Scientist: The target is an ArsR family transcriptional regulator from Pseudomonadota: MQTEPQLQEVLHALANRHRLMIIRWLADPKAHFPIQRDGDLTEDGVCVSFITDKTGLSQPTVTTHMQVLAKAGLVIPTRIKNWVYYRLNDAVAEQFLGELGALLRRS

The starting binder is an antibody Fv: VH: QVQLQETGGGLVQPGGSMKISCVTSGFTLSKYWMSWVRQSPGKGLEWVAEILNKRHKLTTYYAPSVKGRFTVSRDDSQNMVYLQMNNLRAEDTGIYYCAQSSTAIPAMQYWGQGTTVTVSS VL: DIVLTQTPLTLPVSPGQRATISCRASQSLVNEVFNTLNWYQQKPGQPPKLLVHAASKLASGVPARFSGSGSGTDFTLTIHPVEPEDFATYYCQQDDDYPYTFGGGTKLEIK

Computed backbone of the complex, before any changes:
Amino acid sequence: MQTEPQLQEVLHALANRHRLMIIRWLADPKAHFPIQRDGDLTEDGVCVSFITDKTGLSQPTVTTHMQVLAKAGLVIPTRIKNWVYYRLNDAVAEQFLGELGALLRRS
Amino acid sequence: QVQLQETGGGLVQPGGSMKISCVTSGFTLSKYWMSWVRQSPGKGLEWVAEILNKRHKLTTYYAPSVKGRFTVSRDDSQNMVYLQMNNLRAEDTGIYYCAQSSTAIPAMQYWGQGTTVTVSS
Amino acid sequence: DIVLTQTPLTLPVSPGQRATISCRASQSLVNEVFNTLNWYQQKPGQPPKLLVHAASKLASGVPARFSGSGSGTDFTLTIHPVEPEDFATYYCQQDDDYPYTFGGGTKLEIK
């Protein structure tokens, strides 16, 4: 089952309270973050410094979380000069919801 | 086909000014970032300046060796990138390349053939 | 400024052999999920040509005999097998932090 390993990777990536909160914020970044000087919140994503500030964690800890989310394909990193931005990968999110729904449905 | 061509180089005296240009074709310039890189036998390759596109606020960056003396600009409607060089010094002598980069490939993917700037009395 | 130190300065090899070129950075080039080290090839009278970006990603049209590896401060460009057209100068370059900087170059020479 080629989809089972990918589903497991996404589930693992979401199995952390901080990563769940980060995903919630990235699903609606304009509701959670101020306007950025560089990078558009929607088209480029949220810069790692804003994510760090909102979690209250150290930046190395946030970077580790973002690496887990990116490896699972849940976030798309974009680099503009020295700054890294993350946005939700809508295609992976939709695929995950479909696969999880198929697994759990009785019909 | 991506093409970049630098023009406007030549001989200039110390303290003088010169403006060099990069003519672009084969791509939509407004979607890309553009850099100037120079090369000399004594100093090798040296990144000089960069200008981002309008989507990224046309932000400019400069090497410390040229900041305050050089100005990078662009005219996307004419497919042109410019480098205005003021108060030129002997160490500014070299071959000047323009190069294209983007968020997809931040490295300098395509380069022009270069134009030679010689600063000498 | 981030200093990039390339070794060796000159690398004599025979066609068909393996060439290994090293680049060491004065600080880590890891930026979040990105390795910010690039490799260029330059032949006399020509501009540099991008070979590898993000430490290990081959640029379009670059033959598979080129490969980049490394992370942090230590990076390697490998050419195997070396072909006659590969004799040139190779530069590493970082795009992690302002100002962007290049290594001093490694000249690949026929043995």

Where does it sit?

Colleague: Along target residues P77 to Y86, where two strands flank a loop carrying K81 and N82, and on nearby helices and loops. H: and L: mark the antibody's heavy and light chains, each numbered sequentially; unprefixed residues are the target's. All structures and effects here come from computation, not experiment.

Scientist: What does H:W33L/H:L52V/H:P106W/L:E32Y do?

Colleague: It is predicted to be severely damaging, and no reliable pose emerges. Originally H:W33 rests on I80, H:L52 on K81 and H:P106 on R79, while L:E32 hydrogen-bonds to T63 and Y86. With all these altered together, no single mutation can be blamed.

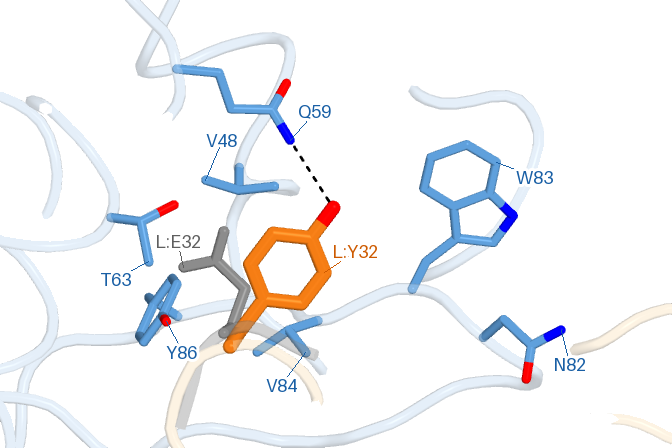
L:E32Y near V48, T63, V84 and Y86, with the old side chain gray, the new one orange and target residues blue. These views use one predicted model apiece and draw its polar contacts as dashes; some don't hold up in repeat predictions, and the text doesn't count them.

Scientist: And L:D96L, in CDR-L3?

Colleague: It is predicted to be tolerated, with no gain. Aspartate only grazes N82, and leucine grazes N82 and R79, so the position seems peripheral here. H:T103 loses touch with T78. We keep the starting design.

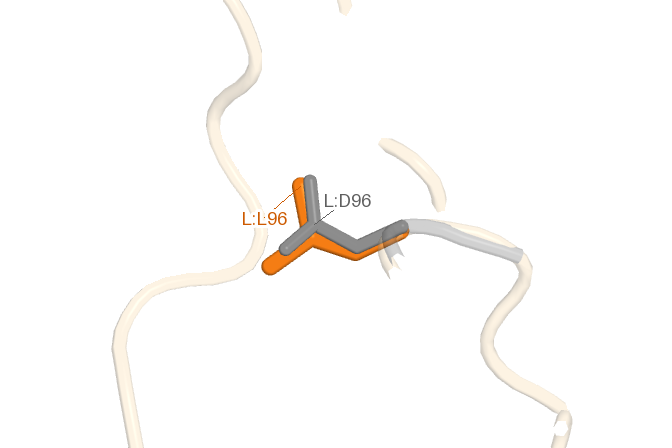
L:D96L, with no target residue near enough to draw.

Scientist: What about L:Y100R, in the same loop?

Colleague: The modelled interface is about as good as before. Tyrosine lies against K81 and hydrogen-bonds to it. Arginine bonds to N82 instead but brings positive charge near R79, and salt bridges from H:E50 to K81 and H:R55 to E43 disappear. H:T59 gains contact with K81, yet the contacts don't readily explain the even result. The starting design stays.

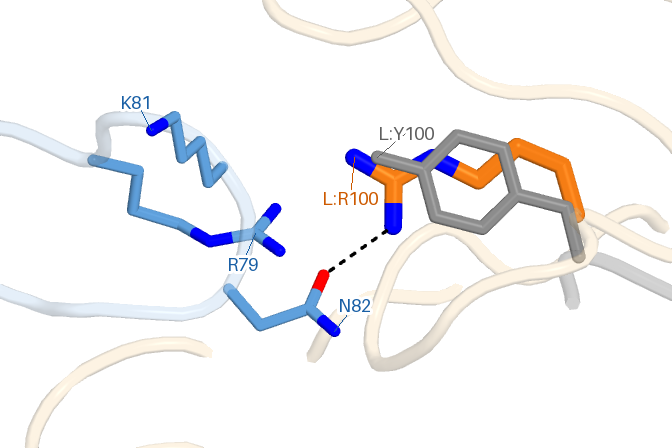
L:Y100R with R79, K81 and N82.

Scientist: How does L:N31I, in CDR-L1, fare?

Colleague: It is a better predicted binder. Asparagine's hydrogen bond to the N82 backbone gives way to isoleucine nestling against R79 and N82. Covering the carbon portions of these polar residues may be worth more than an exposed hydrogen bond. Neighbors shift too: L:Y98 gains a bond to K81, while L:E32 loses its backbone bond to Q67. This becomes the best design so far.

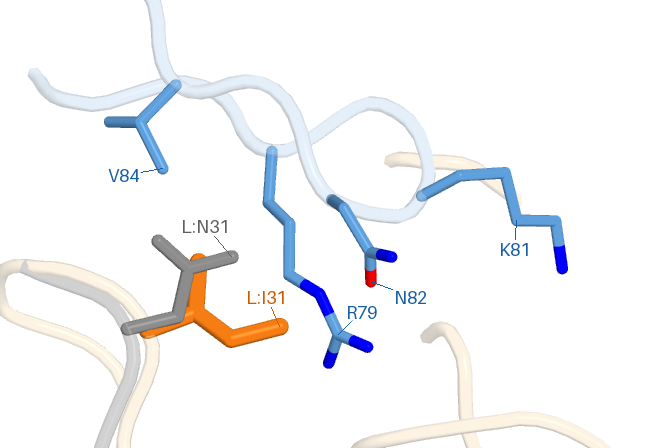
L:N31I beside R79, K81, N82 and V84.

Scientist: Suppose we add H:T103Q/H:P106Q/L:D96L/L:Y98D.

Colleague: The modelled interface improves greatly. In CDR-H3, threonine and proline hardly reach the target. Now H:Q103 meets T78 and hydrogen-bonds to the R79 backbone, while H:Q106 bonds to the R79 side chain and the backbones of R79 and K81. L:L96 settles against N82, and L:D98 gives up the tyrosine's hold on K81.

Glutamine's long reach and its amide, both donor and acceptor, plausibly suit this exposed backbone, though the mutations share the credit. All are carried forward.

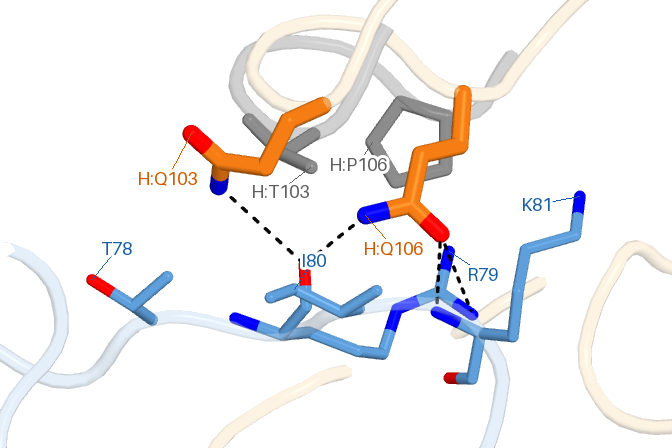
H:P106Q and H:T103Q along T78, R79, I80 and K81.

Scientist: What happens with L:F34D?

Colleague: It is disfavored by the calculation. The CDR-L1 phenylalanine spreads across P77, T78, R79 and V84, whereas aspartate only brushes R79 and forms no salt bridge. L:V33 also leaves P77. This patch apparently needs nonpolar coverage, so phenylalanine stays.

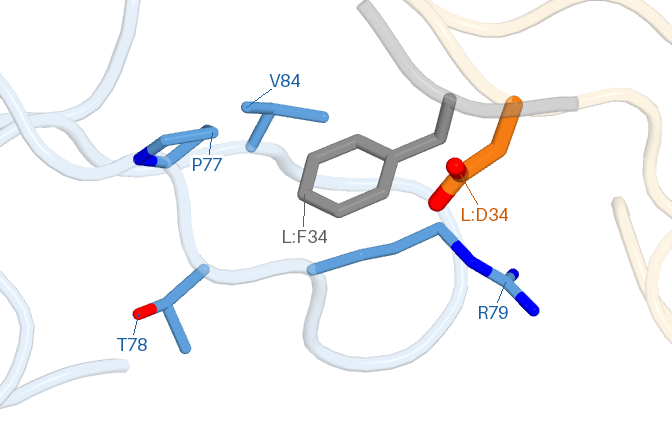
L:F34D facing P77, T78, R79 and V84.

Scientist: And H:W33I, in CDR-H1?

Colleague: That variant is far less likely to bind, by the model. Tryptophan lies against I80 and K81, while isoleucine makes no lasting contact. H:Q106 also loses hydrogen bonds to R79 and the K81 backbone, and a new salt bridge from L:D98 to K81 doesn't compensate. Being hydrophobic seems insufficient without the ring's breadth and reach. We keep tryptophan.

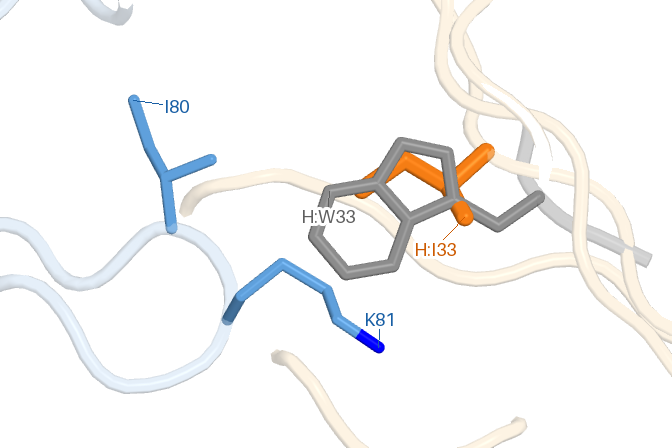
H:W33I next to I80 and K81.

Scientist: What comes of H:H56N/H:A104E/L:V30T/L:D97N?

Colleague: It is predicted to be advantageous. L:N97 hydrogen-bonds to N82, which the aspartate was only skimming, and H:Q103 gains a bond to D44. H:N56 has less contact with I80 than histidine had, and positions H:104 and L:30 make no stable target contact before or after. The new bonds may explain the gain, but no mutation is isolated. This is now the best design so far.

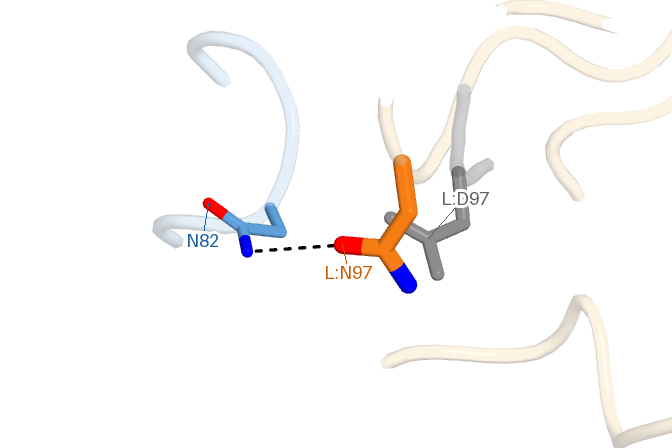
L:D97N beside N82.

Scientist: From there, H:L52A/H:K57Y/L:D95N/L:N97D?

Colleague: The modelled interface deteriorates sharply. L:N95 keeps its backbone hydrogen bond to R79 but, being neutral, loses the salt bridge. H:Y57 drops lysine's bond to the R37 backbone, L:D97 drops the bond to N82, and H:A52 loses a faint contact with K81. These polar losses probably add up, and the variant is set aside.

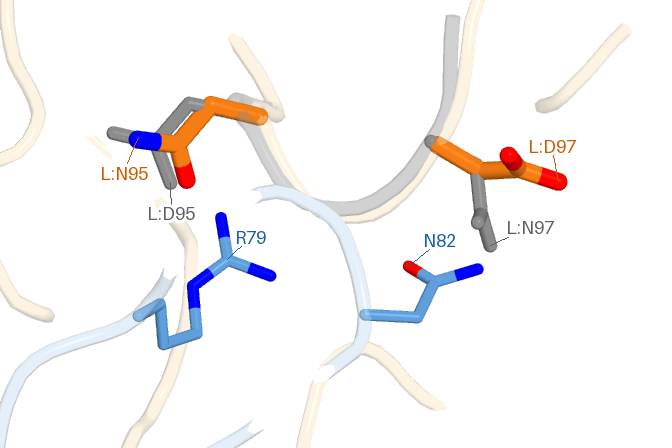
L:D95N and L:N97D near R79 and N82, with the old binder superimposed on the new pose.

Scientist: How about H:K57I/L:F34Y/L:D95N/L:L96W?

Colleague: It is strongly disfavored by the calculation and has no dependable pose, so the new contacts are unknown. The substitutions remove the charges of H:K57 and L:D95, partners of R37 and R79, and enlarge the side chains facing P77 and N82. Either lost bonding or crowding could contribute. The best design so far is unchanged.

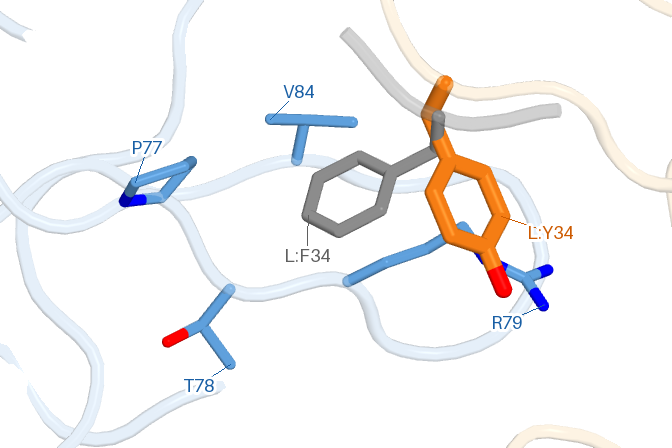
L:F34Y with P77, T78, R79 and V84, the variant overlaid on the earlier design's pose.

Scientist: What does H:L52N/H:N56G/H:Q106E/L:Y100F give?

Colleague: A much poorer predicted binder, which we leave behind. H:E106 forms a salt bridge with R79 and keeps the bond to the K81 backbone, but loses glutamine's bond to the R79 backbone. L:F100 still touches K81. In CDR-H2, the light contacts of H:52 and H:56 move from K81 and I80 toward R37, and H:K57 loses its bond there. That loop may have shifted, at a cost the salt bridge doesn't cover.

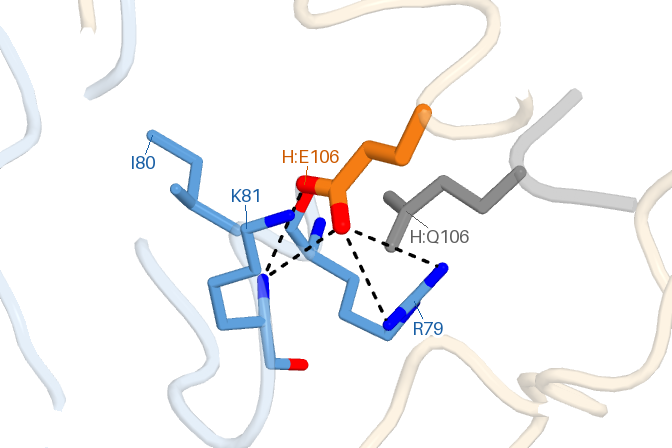
H:Q106E with R79, I80 and K81.

Scientist: And H:E50D/H:Q106Y/L:I31M/L:F34Y?

Colleague: It is predicted to be heavily damaging, so it is dropped. Much looks sound: H:D50 retains the K81 salt bridge, L:M31 still covers N82 and V84, and L:Y34 adds hydrogen bonds to the P77 and T78 backbones. However, H:Y106 lacks glutamine's bonds to R79, and H:W33, L:E32 and L:T36 lose contact with K81, Y86 and R79, respectively. Those losses may matter, but the contacts don't fully explain so large a fall.

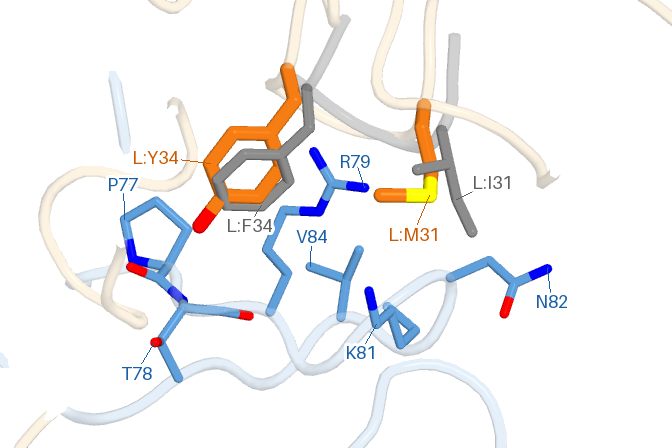
L:F34Y and L:I31M among P77, T78, R79, K81, N82 and V84.

Scientist: What about H:N56W/H:Q103Y/L:E32Q/L:F34W?

Colleague: By the model, it is much less likely to bind. H:W56 gains broad contact with G39, D44, I80 and Y85, and L:W34 covers the same residues as phenylalanine. But H:Y103 loses glutamine's D44 bond and T78 contact, and L:Q32 lets go of V48 and T63 while staying on V84 and Y86. Extra aromatic surface seems a poor exchange for those anchors, and none of it is kept.

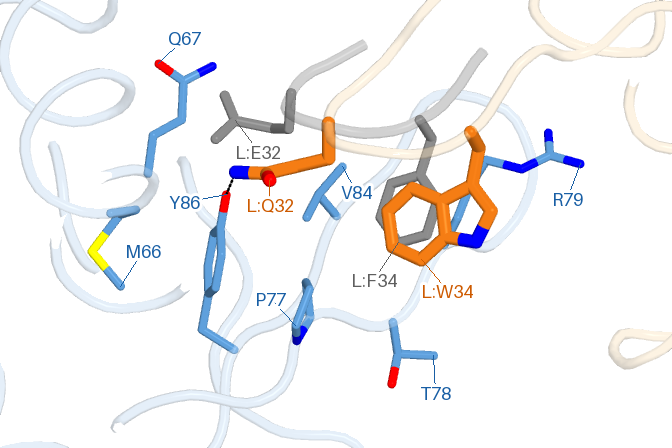
L:E32Q and L:F34W near M66, Q67, P77, T78, R79, V84 and Y86.

Scientist: How does L:F34L/L:T36N/L:N97R/L:Y100Q compare?

Colleague: It is a poorer predicted binder. L:L34 holds P77, R79 and V84 but misses T78, and L:N36 adds a hydrogen bond to threonine's contact with R79. L:R97 loses the N82 bond, and L:Q100 scarcely reaches K81, where tyrosine rested. Thinner contact along the strand and loop may outweigh the added bond. We stay with the best design so far.

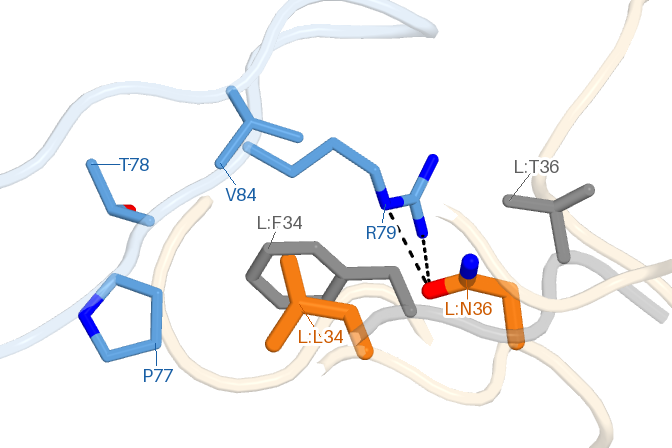
L:F34L and L:T36N against P77, T78, R79 and V84.

Scientist: And H:Q103T/L:D95S/L:L96G/L:Y100E?

Colleague: The modelled interface deteriorates greatly. The shorter H:T103 loses D44 and I80, L:S95 trades the R79 salt bridge for a hydrogen bond, and L:G96 has no side chain to lay against N82. Both L:E100 and L:D98 form salt bridges with K81, so more acid around that lysine apparently cannot offset the losses. The variant is not retained.

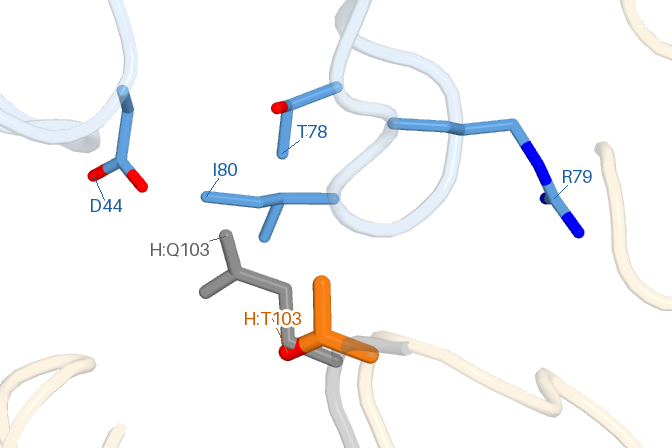
H:Q103T near D44, T78, R79 and I80.

Scientist: What is the result of H:Q103Y/H:Q106R/L:I31F/L:Y100N?

Colleague: It is strongly disfavored by the calculation, with no trustworthy pose. Both CDR-H3 glutamines are replaced, along with the residues lying against V84 and K81. Arginine at H:106 might repel R79 and K81, and the new rings might crowd the site, but that is conjecture. This one is also discarded.

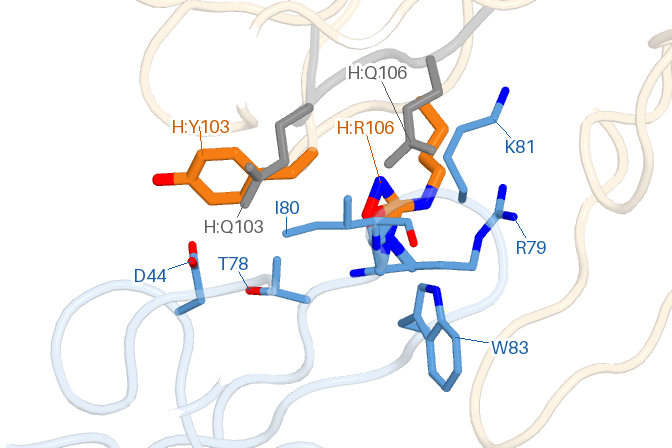
H:Q106R and H:Q103Y with D44, T78, R79, I80, K81 and W83.

Scientist: Which design comes out best overall?

Colleague: The one carrying H:H56N/H:T103Q/H:A104E/H:P106Q and L:V30T/L:N31I/L:D96L/L:D97N/L:Y98D. It is a far better predicted binder than the start, with a confidently modelled interface.

Its sequence is: VH: QVQLQETGGGLVQPGGSMKISCVTSGFTLSKYWMSWVRQSPGKGLEWVAEILNKRNKLTTYYAPSVKGRFTVSRDDSQNMVYLQMNNLRAEDTGIYYCAQSSQEIQAMQYWGQGTTVTVSS VL: DIVLTQTPLTLPVSPGQRATISCRASQSLTIEVFNTLNWYQQKPGQPPKLLVHAASKLASGVPARFSGSGSGTDFTLTIHPVEPEDFATYYCQQDLNDPYTFGGGTKLEIK

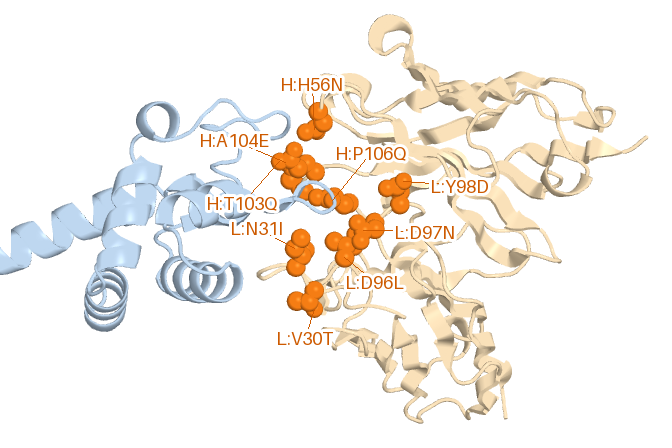
The whole final complex, with the target pale blue, the binder pale orange and side chains differing from the start as orange spheres.

Scientist: So what does this target want from a binder?

Colleague: The predictions favor a close fit along P77 to V84. Single mutations give the clearest evidence: tryptophan at H:33 over I80 and K81, phenylalanine at L:34 across P77, T78, R79 and V84, and isoleucine at L:31 beside N82.

Combined mutations point to glutamines at H:103 and H:106, bonding to D44 and to the backbone around R79, with leucine at L:96 and asparagine at L:97 against N82. The favored design also keeps complementary charges, pairing L:D95 with R79, H:E50 with K81, and H:R55 with E43 and D44, while L:E32 bonds to T63 and Y86.

The predictions argue against small side chains in place of H:W33 or L:F34. Less certainly, since these changes come only in groups, they disfavor neutralizing L:D95 or L:E32, replacing the CDR-H3 glutamines, and gaining bulk or salt bridges at the expense of existing contacts.